Scientist: The target is a GSKIP domain-containing protein from Papilionoidea.

Target sequence: MSEQVLDQNTWPKEAEAAINDIKKHVKTACISTALKNTNQCVYLNLTTLEDLNYCIEMSAAGFRVVGRKYDDTNLATIENMNYETPYALLNSISQKYRESFGGELMNKLLDLAKKTDG

Starting binder: MFKFFKYFGKFKLRRIIRKIGKDVAELVAEDLIEYGLDSDEQIEKAADVSFKYVIGDKPSNNSDEYKIAKELFKKEWKKVVNKKIEKRKQ

This is the structural model for those sequences.
Amino acid sequence: MSEQVLDQNTWPKEAEAAINDIKKHVKTACISTALKNTNQCVYLNLTTLEDLNYCIEMSAAGFRVVGRKYDDTNLATIENMNYETPYALLNSISQKYRESFGGELMNKLLDLAKKTDG
Amino acid sequence: MFKFFKYFGKFKLRRIIRKIGKDVAELVAEDLIEYGLDSDEQIEKAADVSFKYVIGDKPSNNSDEYKIAKELFKKEWKKVVNKKIEKRKQ
Repeated sequence: MSEQVLDQNTWPKEAEAAINDIKKHVKTACISTALKNTNQCVYLNLTTLEDLNYCIEMSAAGFRVVGRKYDDTNLATIENMNYETPYALLNSISQKYRESFGGELMNKLLDLAKKTDG
Repeated sequence: MFKFFKYFGKFKLRRIIRKIGKDVAELVAEDLIEYGLDSDEQIEKAADVSFKYVIGDKPSNNSDEYKIAKELFKKEWKKVVNKKIEKRKQ
């Protein structure tokens, strides 16, 4: 029913929420201070657990890798892959993210098995 | 945190939740089965734990969207796990 419109003032708030969801499973995730956000997008700088650096564009189209250095958009004209969530992006680019996320969840599921079997 | 999803329309949010449920199940399904957590009761409880881990606790006010998200997530999550269980029976 209601349409939620993001603009240059609200994209950073949405980006902080996305960062909070993934920060446990990466080395660094922050909003770029060098690349100005717009009414259409915000930029994130990300270091995976593999120590690989990425610049990510977050927009209505989703999450897109736009650079392989912080604050770098050199891939913006050739990269077409948009992920709907930061989880989908990280699942694609970071094996250590998959291992960290899956391992923590599996630990919680094994705690469930202890209570059920006890 | 559920805050990331508050700006999506209901249909986009529901589609994303289904995909998250599928993707999360793919990360743990083989380990879950290997550890013997494959009864209907265990799978139901494991789906609940998985949803809570990913989406978080129920908000302070009961939200129809939270209830719907939980149902959609768990349905897709359990579908993945049950398919892997069926394959192992062959």

Colleague: All structures and binding effects here are computed, not measured in a laboratory.

Scientist: The first round swaps binder Phe5 to Tyr, Ile20 to Tyr, Gln42 to Phe and Val49 to Trp. What do the old residues touch?

Colleague: Phe5 grazes target Glu14 and Tyr87, Ile20 meets Thr85 and Tyr87, Val49 meets Lys108 and Leu109, and Gln42 has no steady partner. The variant is predicted to bind far worse, with no reliable pose. Larger rings may crowd the interface.

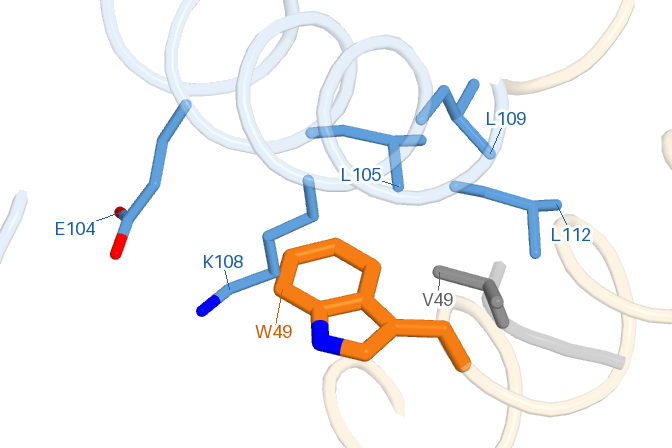
Val49 to Trp, laid onto the parent's pose near target Lys108 and Leu109, with the old side chain gray, the new orange and target residues blue. Each close-up shows one of several predicted models, with close polar atoms joined by dashes; the text counts only contacts that most of the models share.

Scientist: Back on the starting design, what about Phe4 to Tyr, Lys6 to Asp, Arg15 to Glu and Asp23 to Ser?

Colleague: Phe4, in the binder's first helix, nestles among target Glu14, Ala17, Ala18, Met58, Phe63 and Pro86. Arg15 forms a salt bridge with Glu84, while Lys6 and Asp23 skim Gln4 and Asn91. The modelled interface deteriorates. Tyr4 keeps only Pro86, and the Arg15 bridge goes, although binder Lys19 forms one instead. A hydroxyl may suit that largely nonpolar pocket poorly.

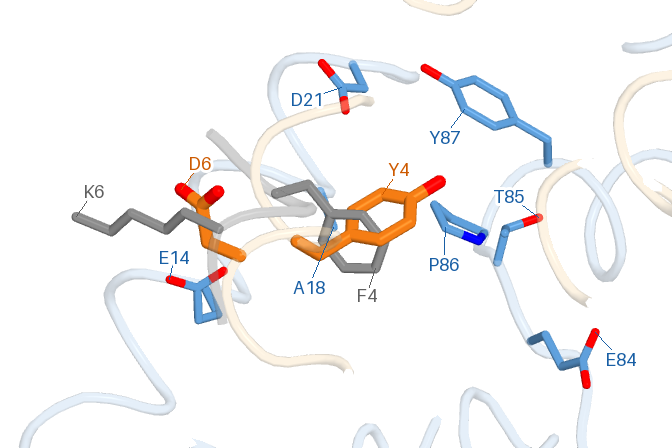
Phe4 to Tyr and Lys6 to Asp, with target Glu14, Ala18 and Pro86.

Scientist: And Met1 to Asp with Phe4 to Leu?

Colleague: Met1's backbone hydrogen-bonds to target Asp21, and Phe4 fills its pocket. The pair is predicted to impair binding. Neither replacement holds a steady contact. Asp1 may repel Asp21, and leucine may underfill the pocket.

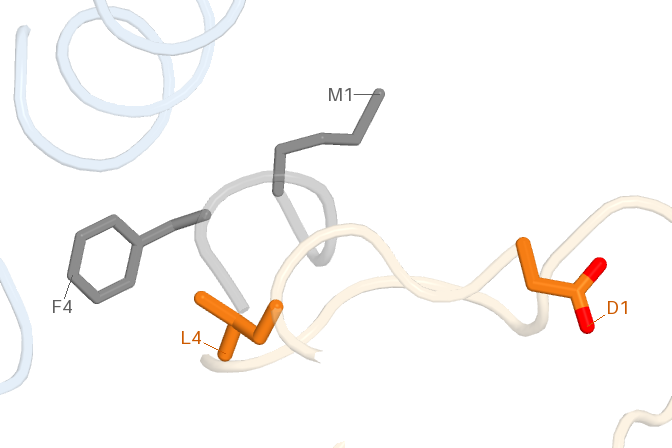
Phe4 to Leu and Met1 to Asp, with the old binder laid onto the new pose.

Scientist: Val24 to Lys and Leu37 to Phe?

Colleague: Val24, in the second helix, rests against target Phe101, and the loop residue Leu37 against Ala113. These swaps are predicted to be very damaging. Both contacts survive and Lys24 hydrogen-bonds to Tyr97, but binder Leu27 and Ser50 lose their partners. A long, charged side chain may disrupt this hydrophobic patch.

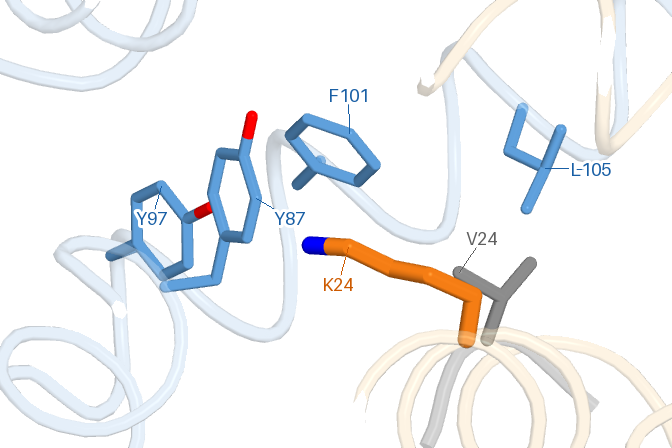
Val24 to Lys, with target Tyr97 and Phe101.

Scientist: What of Phe4 to Met, Arg15 to Gln, Lys45 to Tyr and Ala46 to His?

Colleague: Phe4 has its pocket and Arg15 its bridge. In the third helix, Lys45 touches target Leu112, and Ala46 brushes Leu109 and Leu112. Predicted binding falls sharply, and no pose is dependable. Losing both ring and charge could explain it.

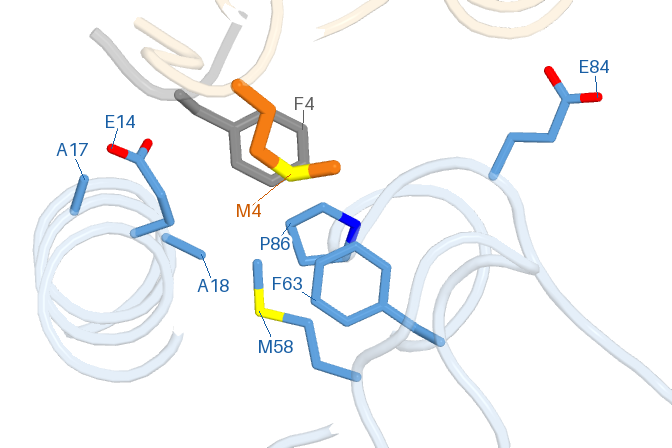
Phe4 to Met, with target Met58, Phe63 and Pro86.

Scientist: Next are Tyr7 to Arg, Ile16 to Leu, Lys19 to Gln and Val49 to Ser.

Colleague: Tyr7 lies along target Gln4, Leu6 and Glu14. Ile16 and, faintly, Lys19 touch Glu84, while Val49 meets Lys108 and Leu109. This design is predicted to bind worse. Arg7 retains just Leu6, Ser49 makes only glancing contact, and binder Val28 and Leu32 lose Leu109. Thinner packing is a plausible cause.

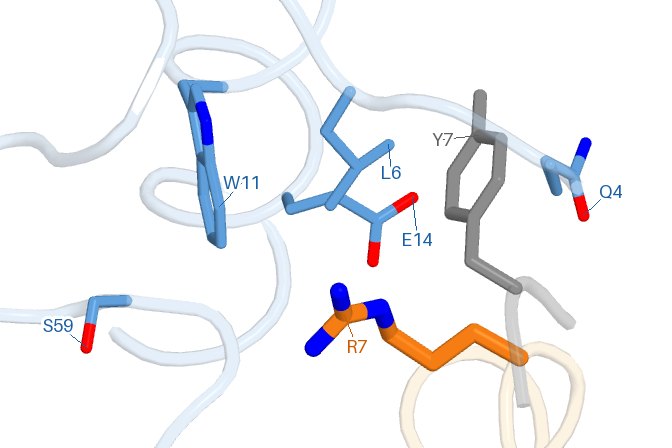
Tyr7 to Arg, with target Gln4, Leu6 and Glu14.

Scientist: How about Val28 to Ala, Tyr35 to Glu, Ala46 to Gln and Val54 to Ile?

Colleague: Val28 sits against target Gly102, Leu105, Met106 and Leu109. Tyr35 covers Leu110, Val54 touches Phe101, and Ala46 is marginal. The modelled interface deteriorates badly, leaving no trustworthy pose. Ala28 and Glu35 probably strip nonpolar cover from the target helix.

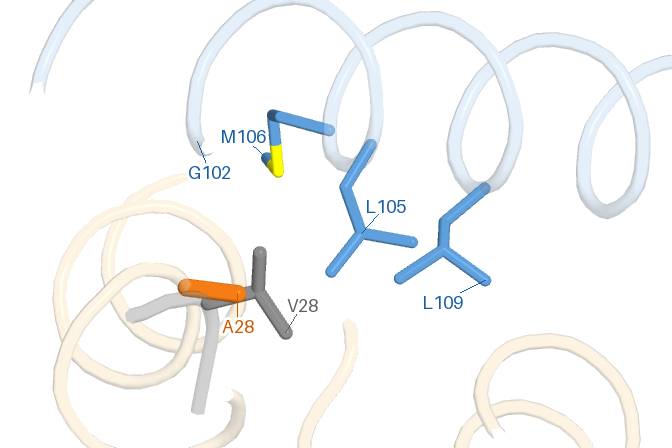
Val28 to Ala, with target Gly102, Leu105, Met106 and Leu109.

Scientist: Phe5 to Ile, Lys6 to Leu, Ala46 to Gln and Val49 to Leu?

Colleague: The first three touch the target only lightly, and Val49 leans on its Lys108 and Leu109. The set is predicted to impair binding severely. With no reliable pose, contacts offer no explanation.

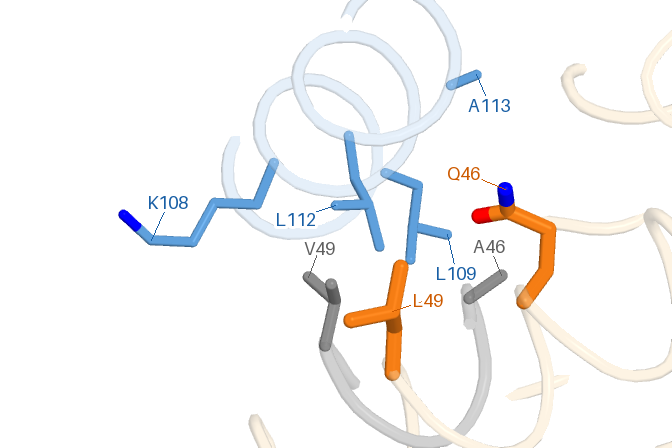
Val49 to Leu and Ala46 to Gln, with target Leu109 and Leu112.

Scientist: What happens with Arg15 to Trp and Leu27 to Met?

Colleague: Arg15 pairs with target Glu84, and Leu27 lies against Arg98 and Phe101. The prediction is for worse binding. Trp15 finds no steady partner, and Met27 trades Arg98 for Asn91. The lost salt bridge may matter, though it is never removed alone.

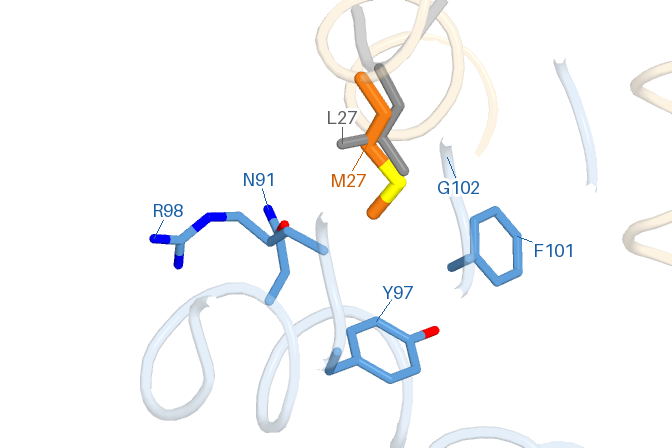
Leu27 to Met, with target Asn91, Arg98 and Phe101.

Scientist: And Tyr7 to Ala with Ala46 to Glu?

Colleague: Tyr7 spans target Gln4, Leu6 and Glu14, while Ala46 just reaches Leu109 and Leu112. Together the swaps are predicted to be damaging. Glu46 settles against Leu109, but Ala7 keeps only Glu14, probably being too short to reach the target's N-terminal loop.

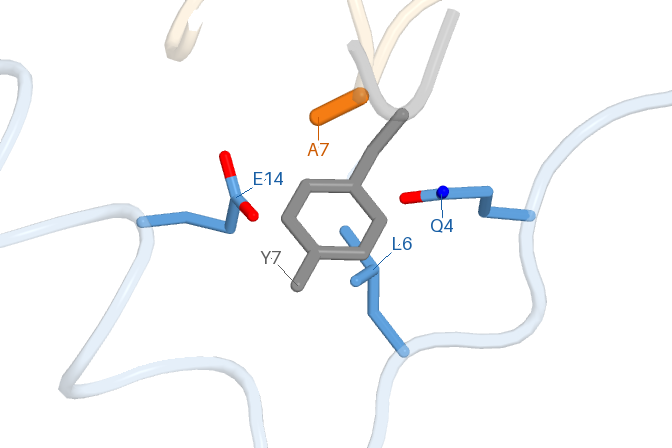
Tyr7 to Ala, with target Gln4, Leu6 and Glu14.

Scientist: What about Lys3 to Arg and Lys12 to Arg?

Colleague: Lys3 grazes target Glu14, and Lys12 grazes Ala60. This pair is predicted to improve binding and joins the parent. Arg3 forms a salt bridge with Glu14 and touches Ala17. Arg12 bridges to Glu84 and hydrogen-bonds to Ala60's backbone. The charge is unchanged, so arginine's reach and broader hydrogen-bonding group probably help.

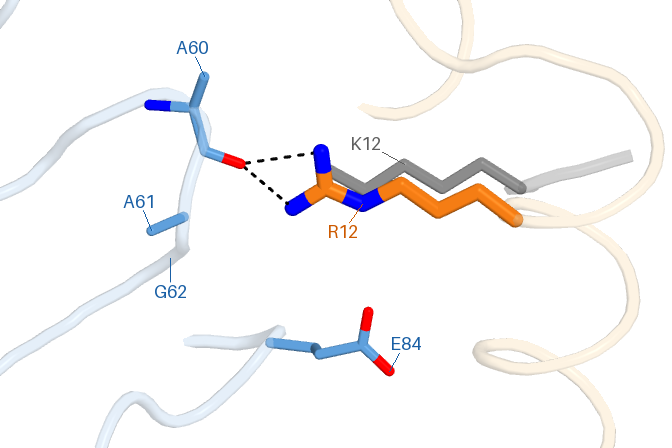
Lys12 to Arg, with target Ala60 and Glu84.

Scientist: On that parent, Lys19 to Met and Gln42 to Arg?

Colleague: Neither old residue has a steady target contact. The swaps are predicted to be tolerated, with no real gain, so the parent stays. Met19 meets target Glu84, and Arg42 bridges to Asp117. Such peripheral contacts may be too exposed to add much.

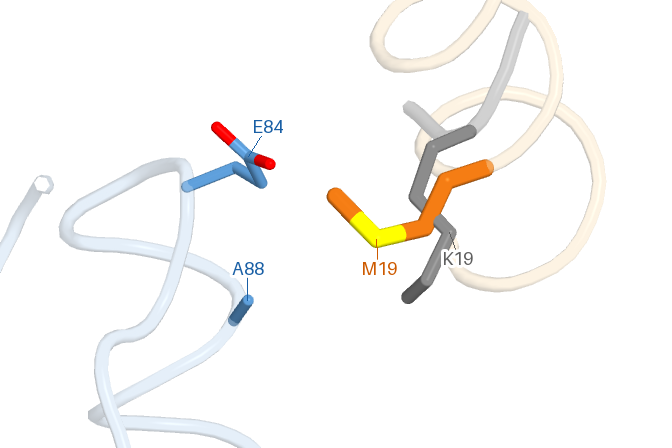
Lys19 to Met, with target Glu84 and Ala88.

Scientist: Then Arg3 to Glu, Ile16 to Leu, Ile20 to Leu and Leu37 to Ile?

Colleague: Arg3 pairs with target Glu14, and the others touch Glu84, Thr85 and Ala113 respectively. The variant is predicted to bind much worse. Glu3 loses contact, plausibly repelled by Glu14. Leu20 and Ile37 only skim the target, so altered branching may contribute too.

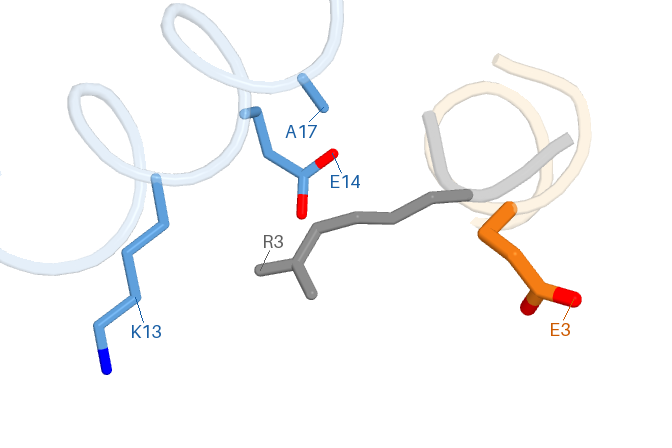
Arg3 to Glu, with target Lys13, Glu14 and Ala17.

Scientist: Tyr7 to His and Tyr53 to Phe?

Colleague: Tyr7 touches target Gln4 and Leu6 and, in this parent, hydrogen-bonds to Glu14. Tyr53 hydrogen-bonds to His25 and Glu104 while lying against Phe101, Leu105 and Lys108. Predicted binding is about unchanged, and neither swap is kept. His7 preserves the bond to Glu14. Phe53 loses its hydrogen bonds but keeps its packing, suggesting the ring matters more than the hydroxyl.

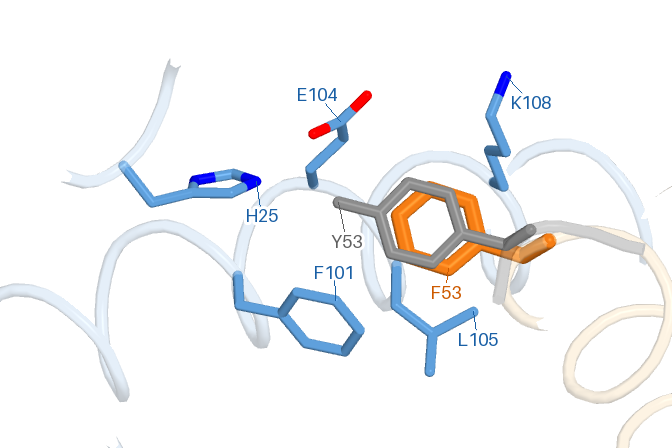
Tyr53 to Phe, with target His25, Phe101 and Glu104.

Scientist: What of Arg3 to Lys, Tyr7 to Phe, Leu27 to Ile and Asp31 to Thr?

Colleague: Arg3 and Tyr7 both bond to target Glu14, Leu27 meets Arg98 and Phe101, and Asp31 meets Met106. Here the modelled interface deteriorates. Lys3 merely brushes Glu14, Phe7 keeps only Leu6, and Ile27 loses Arg98. Giving up both polar links to Glu14 is a likely cost.

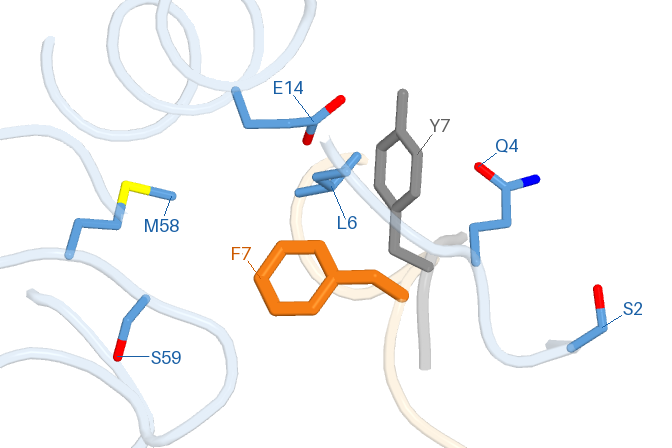
Tyr7 to Phe, with target Gln4, Leu6 and Glu14.

Scientist: And Met1 to Leu, Tyr7 to His, Leu32 to Phe and Val49 to Glu?

Colleague: In this parent, Met1 touches target Thr85 and Tyr87, and Tyr7 spans Gln4, Leu6 and Glu14. Leu32 meets Leu109, and Val49 meets Leu109 and Leu112. The combination is predicted to be advantageous and becomes the parent. Leu1 tucks among Ala18, Asp21, Pro86 and Tyr87, His7 shifts to Val5 and Leu6, Phe32 adds Met106, and Glu49 keeps valine's partners. Binder Phe4 gains Leu6, Trp11 and Phe63. Fuller packing may explain it, but no single swap can take the credit.

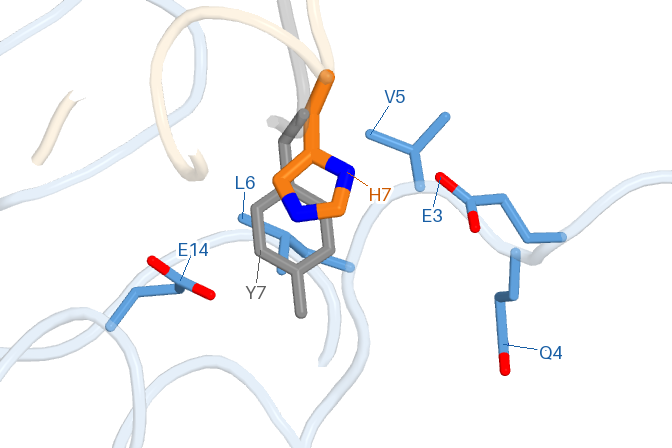
Tyr7 to His, with target Val5, Leu6 and Glu14.

Scientist: From there, Leu1 to Val and Asp23 to Lys?

Colleague: Leu1 occupies that niche beside target Pro86, and Asp23 skims Asn91. A large loss of binding is predicted. Val1 only grazes Asp21, and binder Phe4 loses Leu6, Trp11 and Glu14. Lys23 still skims Asn91, so I suspect the shorter valine unseats the binder's N-terminus.

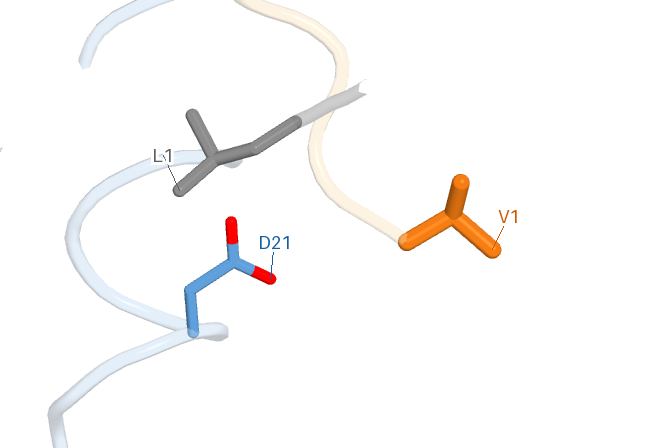
Leu1 to Val near target Asp21, with the old binder laid onto the new pose.

Scientist: Phe5 to Asp, Asp23 to Val, Ser50 to Ala and Val54 to Phe?

Colleague: Phe5 now rests on target Thr85, Ser50 on Leu105 and Val54 on Tyr87, with Asp23 near Asn91. These are predicted to be highly damaging, and no credible pose emerges. Phe54 may be too bulky, or Asp5 too polar.

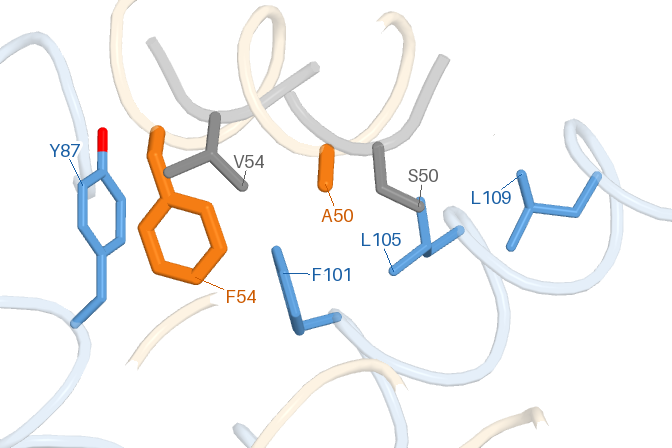
Val54 to Phe and Ser50 to Ala, with target Tyr87, Phe101 and Leu105.

Scientist: How about Arg12 to Leu, Glu49 to Leu, Ser50 to Phe and Val54 to Leu?

Colleague: Arg12 hydrogen-bonds to target Ala60's backbone, Glu49 meets Leu109 and Leu112, and Ser50 and Val54 touch Leu105 and Tyr87. This variant is predicted to bind far worse and lacks a dependable pose. Leucine cannot make Arg12's bond, and added bulk at 50 and 54 may crowd the interface.

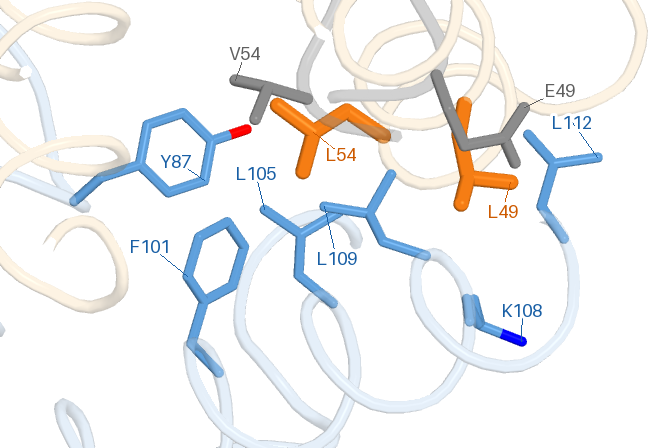
Glu49 to Leu and Val54 to Leu, with target Tyr87, Leu109 and Leu112.

Scientist: Which design is best overall?

Colleague: The parent carrying Leu1, Arg3, His7, Arg12, Phe32 and Glu49. It is predicted to bind far better than the start, with a confidently modelled interface.

Final binder: LFRFFKHFGKFRLRRIIRKIGKDVAELVAEDFIEYGLDSDEQIEKAADESFKYVIGDKPSNNSDEYKIAKELFKKEWKKVVNKKIEKRKQ

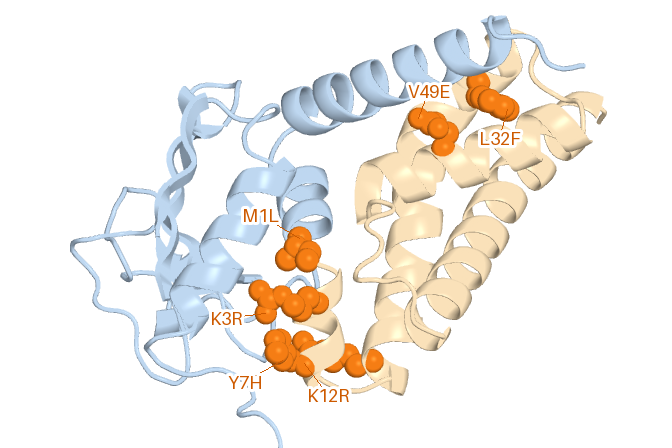
The whole final complex, with the target pale blue, the binder pale orange and side chains that differ from the start as orange spheres.

Scientist: So what does this target want?

Colleague: The predictions favor binder Phe4 against target Met58 and Phe63, Leu1 beside Pro86 and Tyr87, and a polar ring at position 7. They favor arginine at 3, 12 and 15, facing target Glu14, Ala60's backbone and Glu84.

Along the target helix from Arg98 to Ala113, they favor nonpolar cover from binder Val24, Leu27, Val28, Phe32, Tyr35 and Leu37, plus an aromatic ring at 53. Glutamate is accommodated at 49.

They disfavor acids at binder positions 1, 3 and 15, replacing Phe4, shortening Leu1 or Val28, charge at 24, and extra bulk at 20, 50 or 54. Because every round combines swaps, each single-position preference remains an inference.